# Tuning a minibinder against a Streptomyces DUF6907 protein

The target is a DUF6907 domain-containing protein from Streptomyces, and the sequence here may be a single domain of it. Its binding site spans strands, loops and a bit of helix, with many acidic side chains set among aromatic and aliphatic ones.

Target sequence: MSTPRTITIPTADHGDVQVTEPDWCTADHTGEAYREDIEHTGAETHLVVFTACHGPVRTLPIGFLWRPFSPTNNQIMATLLMADDWHELDPAALTRAADSLTGHATTLRVYARQLNELQAHGGENQ

Starting minibinder, 64 residues: MTERERRKREIIRQALIAFLRKGIAEDRPSVRVSVQDPDNPGADMANQRFPRSQHQAALAEAEQ

The two are predicted to dock like this:
Amino acid sequence: MSTPRTITIPTADHGDVQVTEPDWCTADHTGEAYREDIEHTGAETHLVVFTACHGPVRTLPIGFLWRPFSPTNNQIMATLLMADDWHELDPAALTRAADSLTGHATTLRVYARQLNELQAHGGENQ
Amino acid sequence: MTERERRKREIIRQALIAFLRKGIAEDRPSVRVSVQDPDNPGADMANQRFPRSQHQAALAEAEQ
Repeated sequence: MSTPRTITIPTADHGDVQVTEPDWCTADHTGEAYREDIEHTGAETHLVVFTACHGPVRTLPIGFLWRPFSPTNNQIMATLLMADDWHELDPAALTRAADSLTGHATTLRVYARQLNELQAHGGENQ
Repeated sequence: MTERERRKREIIRQALIAFLRKGIAEDRPSVRVSVQDPDNPGADMANQRFPRSQHQAALAEAEQ
């Protein structure tokens, strides 16, 4: 089993800071100026929607985020890109987002049934 | 540069401005800008992260 490693990140306000790097972090940590802003980010997973015009479309990237020295939130969170912004979600908020997406999937299936009916009747002359 | 490439550069520029303005207004520790290629939505044409100390300079550059 891999153990987390310690890295050194130079900062403008605390000099060189020793930081534990979690196994899931893929960040290179360049350009950090302030200790409190040091963050870990993980690999992202996307929702893939297959379309006729563009084939697979990737959307809603999600990954882990952690700012271990943040004075406002030092917990590991999810970060999700939606509605042109990154949203930081705790486990309860992520579960609620999942419930909303599940509900929308039901709506898509309702539209698919209606679309079948419209195509069967709208394609007939009248 | 083609008109298609010019349009893509403008999409990236507007995304940078929008995300950086919001990050500055909310004093965010980091701003991440990810823009997918409109001709190939499975691929990014920009994916950049700006620590707080760089937000003002990055916005100024995007607004030029």

All structures and binding effects here come from computation, not from measurement.

In the starting design, binder F19 in the first helix rests against target L81, D84 and D85, while binder K22 and R28 both form salt bridges with D85. From the binder's strands, R32 pairs with target E44 and lies against W86, and R49 pairs with target E39. Binder R52, in the second helix, meets target Y34, E36 and D37.

Each trial changes the best binder so far, which I'll call the template.

## Trial 1: R28->K

The binder with R28->K is predicted to underperform the template. Position 28 is in a binder loop, and lysine there still forms the salt bridge that arginine makes with target D85, so the contacts alone don't explain the drop. Arginine's longer reach and broader hydrogen-bonding group may suit this carboxylate better. The starting design remains the template.

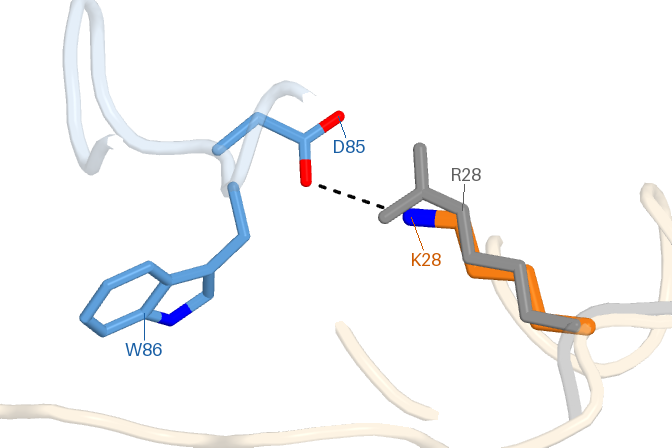
R28->K beside target D85 and W86, with the old side chain in gray, the new one in orange and target residues in blue. The close-ups each come from a single predicted structure, whose polar contacts are dashed; the text counts only contacts that most of the models share.

## Trial 2: R28->K and Q54->L

If the template takes both R28->K and Q54->L, it is expected to bind less strongly. K28 again pairs with target D85. In the binder's second helix, Q54 only grazes target G31, and leucine finds no lasting contact; nearby binder P51 also loses its packing against G31. Since R28->K is unfavorable alone, all we learn about the leucine is that it fails to rescue it. Neither change is kept.

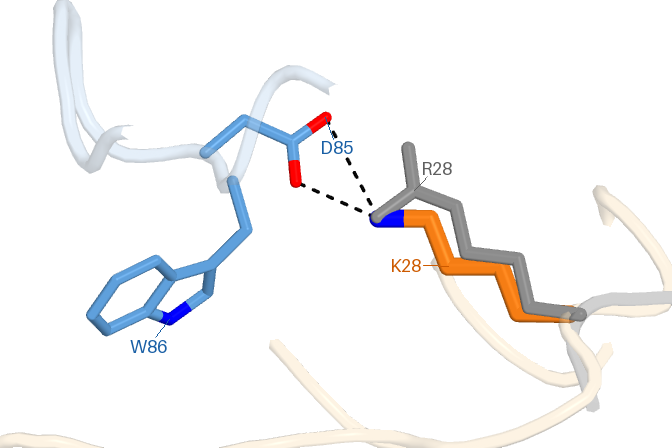
The R28->K change of this pair, with target D85 and W86.

## Trial 3: F19->H and S34->F

Together, F19->H and S34->F leave the binder's predicted hold on the target tighter than the template's. F19 lies against target L81, D84 and D85, a rather acidic setting for a phenyl ring. Histidine stays against D84 and adds a hydrogen bond to it. On the binder's first strand, S34 hardly reaches target L81 and W86, whereas phenylalanine makes real contact with L81.

A plausible reading is that a polar ring now faces the acid while a hydrophobic one covers the leucine, though the credit can't be divided between them. Both changes enter the template.

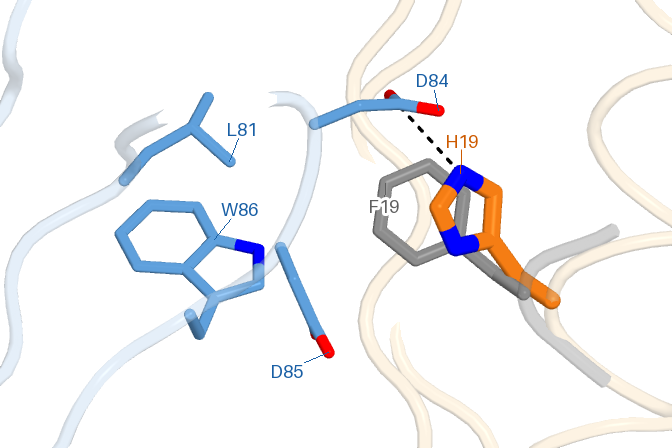
F19->H among target L81, D84, D85 and W86.

## Trial 4: P29->Y and P41->Y

Think of P29->Y plus P41->Y as a large downgrade to predicted binding. Both prolines sit in binder loops, P29 against target D37 and R67, and P41 against target H54 and V57. The variant can't be placed reliably on the target, so the tyrosines' contacts are unknown. The big rings may not fit, or the loops may lose their shape, and either change could be responsible. The template keeps both prolines.

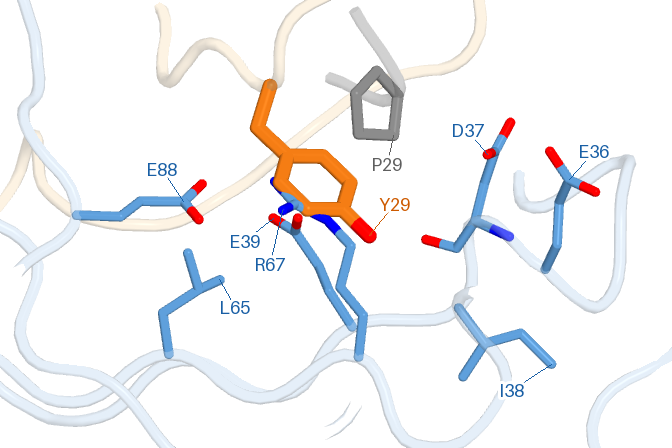
P29->Y, with the variant laid onto the template's pose, near target E36, D37, I38, E39, L65, R67 and E88.

## Trial 5: F34->T

Per the model, F34->T probably boosts affinity for the target. Threonine keeps the contact that phenylalanine has with target L81 and adds a hydrogen bond to target W86. Elsewhere, binder H19 gains a hydrogen bond to the backbone of target D84, while binder D44 loses a salt bridge with target R58.

Threonine likely suits this spot because it offers both a methyl group for packing and a hydroxyl for hydrogen bonding, and its branched shape is comfortable in a strand. T34 joins H19 in the template.

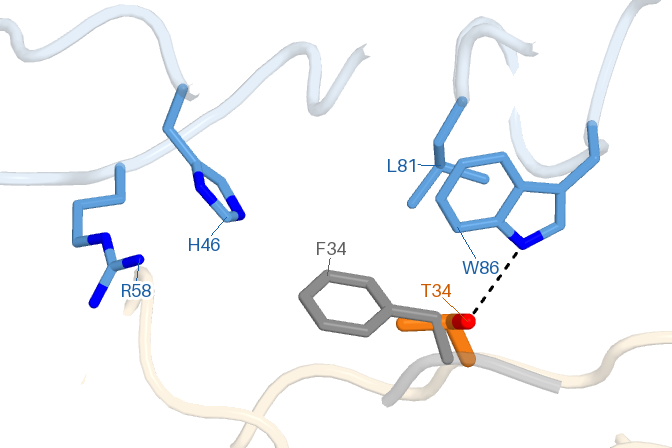
F34->T with target H46, R58, L81 and W86.

## Trial 6: N47->D

The binder with N47->D is predicted to outbind the template. Position 47 is on the binder's second strand, and neither asparagine nor aspartate makes a persistent contact with the target, so the contacts offer no explanation. An effect on the binder's own structure is possible, but that is a guess. D47 is carried forward with H19 and T34.

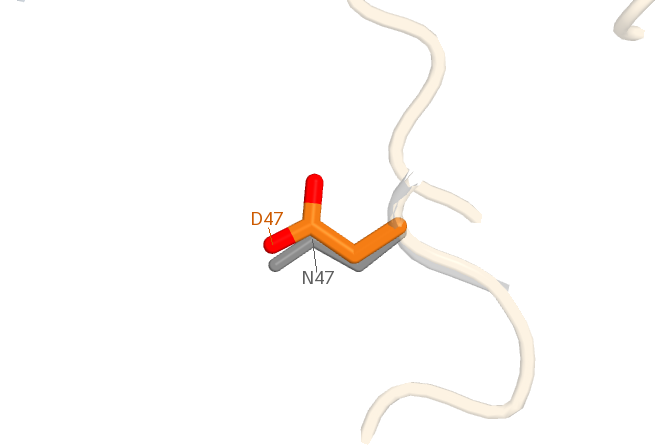
N47->D, with no target residue near enough to be drawn.

## Trial 7: R32->I and Q54->K

Apply R32->I and Q54->K, and the binder is expected to hold the target less strongly. On the first strand, isoleucine preserves the packing of R32 against target W86 but cannot replace its salt bridge with target E44. Binder position 54 goes from brushing target G31 and E32 to hydrogen bonding with the G31 backbone. The lost charge pair is the likelier cause, although this trial doesn't separate the two changes. Both are dropped.

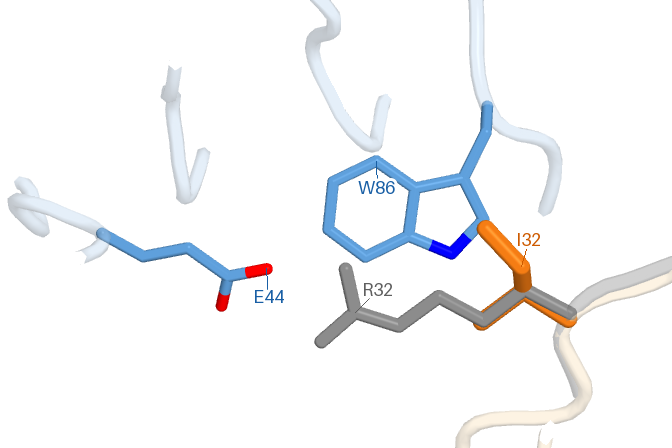
R32->I next to target E44 and W86.

## Trial 8: S30->A

S30->A leaves the modelled hold on the target about where it is in the template. Binder S30, on the first strand, hydrogen bonds to target E39 in the starting design, but in the current template it only skims target E39 and R67. Alanine does the same, which suggests that the hydroxyl contributes little at this stage. The template keeps serine.

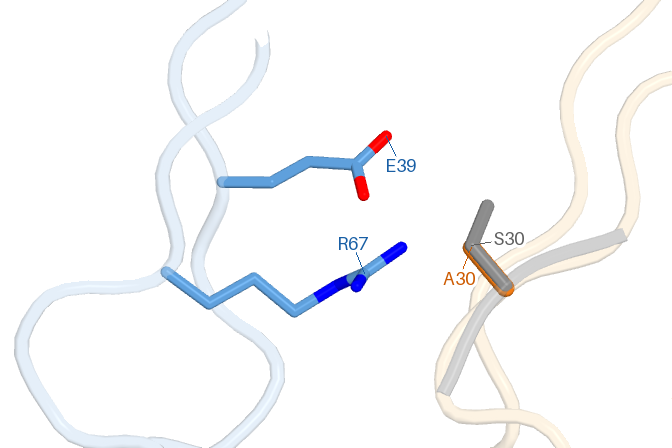
S30->A beside target E39 and R67.

## Trial 9: K22->E

Count K22->E as a major downgrade to computed binding. Lysine in the binder's first helix forms a salt bridge with target D85, and glutamate puts a negative charge beside that same carboxylate. Other packing disappears too: binder H19 against target D84, binder P51 against target A33, and binder R52 against target Y34. Turning attraction into repulsion seems to disturb the fit well beyond one side chain. K22 stays.

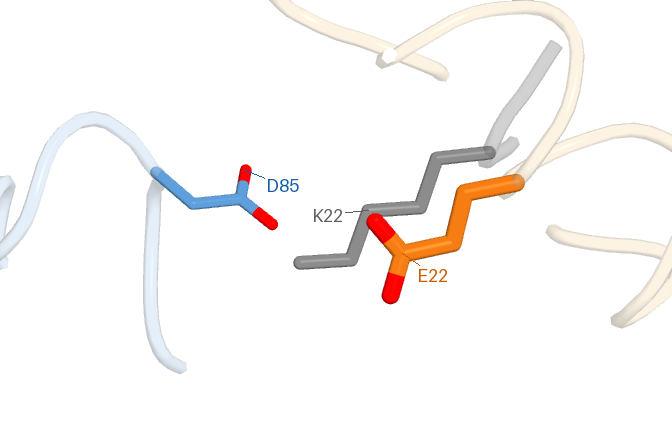
K22->E facing target D85.

## Trial 10: R32->V

According to the model, R32->V probably lowers affinity a great deal. Valine still lies against target W86, but the salt bridge with target E44 is gone. This time the change at binder position 32 stands alone, so the loss belongs to it. Hydrophobic contact with the tryptophan apparently can't substitute for a side chain that also reaches the acid. The template is unchanged.

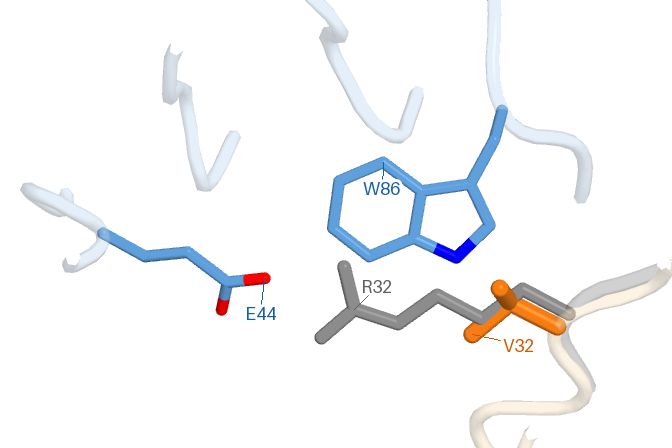
R32->V with target E44 and W86.

## Trial 11: R32->H

The binder with R32->H falls short of the template in predicted binding. Histidine both rests against target W86 and hydrogen bonds to it, yet it too loses the salt bridge with target E44. Binder D47 now also sits close to E44, one negative charge near another.

The hydrogen bond may be why histidine costs less than valine. What isoleucine, valine and histidine share is the missing charge pair with E44, so that is the most consistent explanation. R32 is retained.

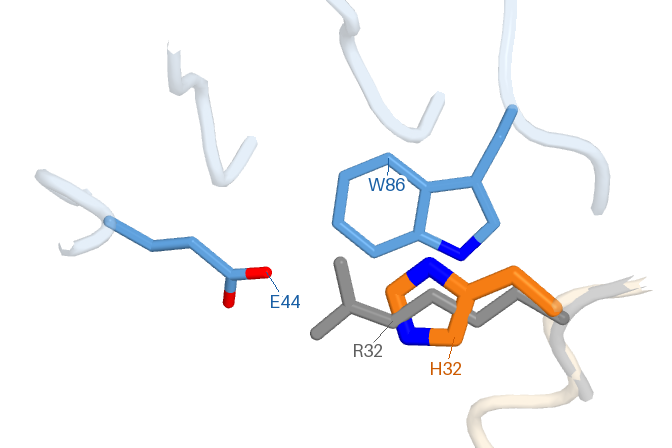
R32->H alongside target E44 and W86.

## Trial 12: P29->A

If the template takes P29->A, it is expected to bind about as strongly as before. Alanine sits against target D37 and R67 just as proline does, so this binder loop doesn't appear to depend on proline's rigid ring. That fits the idea that the tyrosine pair suffers from bulk here or from the change at position 41, without deciding between them. With no gain, P29 stays.

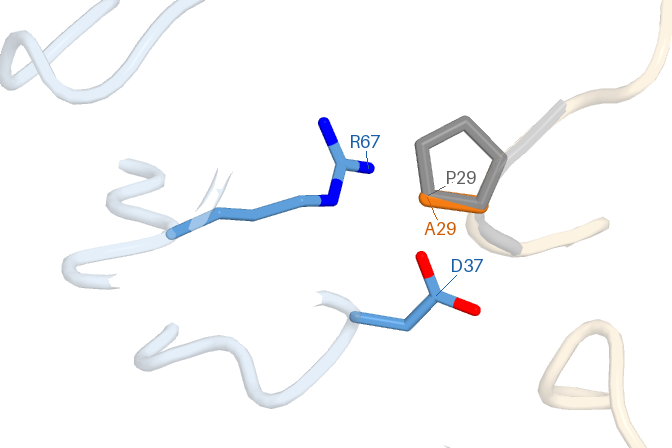
P29->A near target D37 and R67.

## Trial 13: R52->K

R52->K leaves the predicted grip on the target looser than the template's. From the binder's second helix, arginine forms salt bridges with target E36 and D37 and lies against Y34 and D37. Lysine has the same charge but makes only glancing contact with D37.

The neighbors rearrange as well. Binder P51 moves from target A33 to D37, binder S53 trades its hydrogen bond to the target E32 backbone for one to D37, and binder P29 loses its packing with D37. Arginine's flat guanidinium group can probably span both acids and lie against the tyrosine in a way that lysine's amine cannot. The change is not kept.

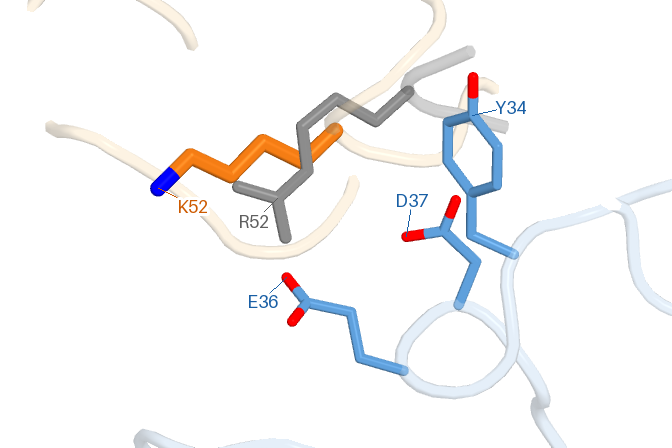
R52->K with target Y34, E36 and D37.

## Trial 14: R28->I

Think of R28->I as a step down in modelled binding. Isoleucine in this binder loop has no stable contact with the target, so the salt bridge with target D85 goes, and binder H19 also stops packing against target D84. Taken with the lysine result, this suggests that the position benefits from arginine's particular reach and shape along with its charge. R28 remains.

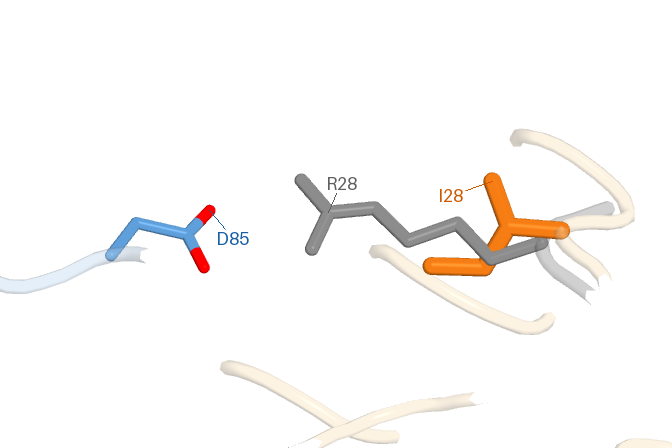
R28->I beside target D85.

## Trial 15: R52->L

Per the model, R52->L probably lowers affinity sharply. Leucine only brushes target D37, giving up the salt bridges with E36 and D37 and the packing against Y34. Binder P29, P51 and S53 shift their contacts as they do with lysine, and binder S30 gains a hydrogen bond to target R67. Those new contacts evidently don't compensate for a nonpolar side chain at an acidic patch. The template keeps R52.

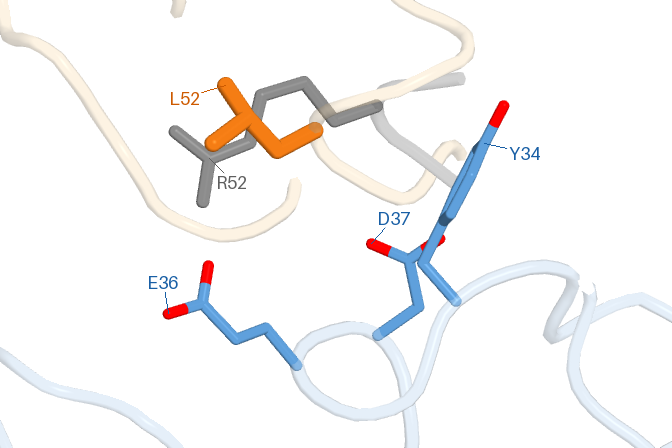
R52->L near target Y34, E36 and D37.

## Trial 16: R52->E

The binder with R52->E is predicted to underperform the template by a wide margin. Glutamate scarcely reaches target D37 and keeps none of arginine's salt bridges or its contact with target Y34. Binder P29, P51 and S53 rearrange in the same way again. Lysine, leucine and glutamate all lose the same contacts, so lysine's smaller penalty may reflect a longer-range attraction between its positive charge and the acids. This change is discarded.

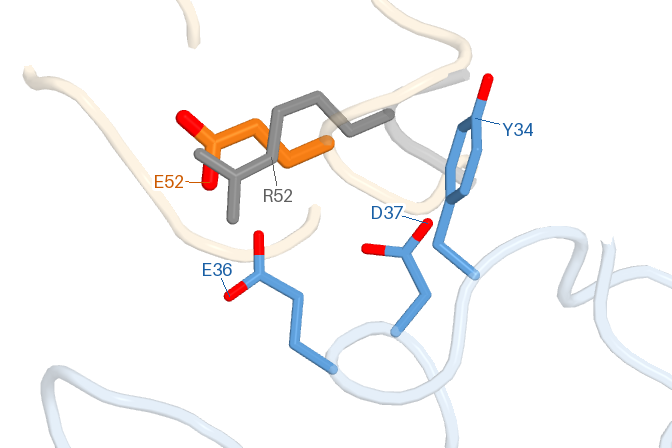
R52->E beside target Y34, E36 and D37.

## The final design and what the target wants

The best design is the template from trial 6, which differs from the start by F19->H, S34->T and N47->D. Its predicted binding is far better than the starting design's, and its interface is modelled with confidence.

Final sequence: MTERERRKREIIRQALIAHLRKGIAEDRPSVRVTVQDPDNPGADMADQRFPRSQHQAALAEAEQ

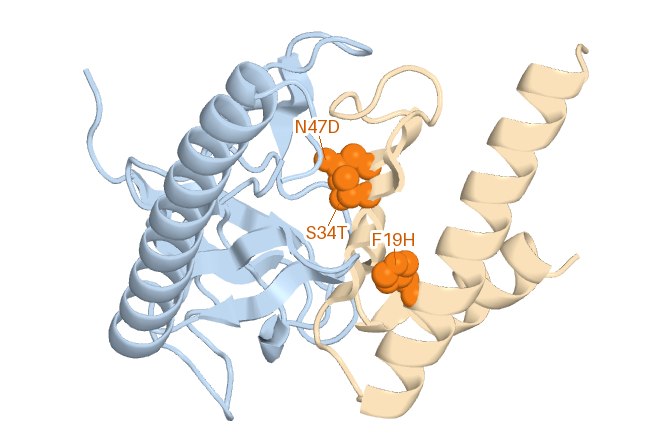
The whole final complex, with the target in pale blue, the binder in pale orange and the side chains that differ from the start as orange spheres.

The predictions favor a binder that meets this target's acids with well-placed positive side chains. Binder K22 and R28 share target D85, R32 joins target E44 and W86, and R52 covers target Y34, E36 and D37. Arginine beats every replacement tried at 28, 32 and 52, including lysine at 28 and 52. Binder R49 also pairs with target E39, though no trial tests it.

Around target L81, D84 and W86, the predictions favor side chains that both pack and hydrogen bond: threonine at binder position 34, and possibly histidine at 19, which is never tested alone. Aspartate at 47 helps for reasons the contacts don't show, and positions 29 and 30 each tolerate alanine.

The changes to avoid, by these predictions, are an acid at binder position 22 or 52, an aliphatic side chain in place of the arginine at 28, 32 or 52, and tyrosines at both 29 and 41.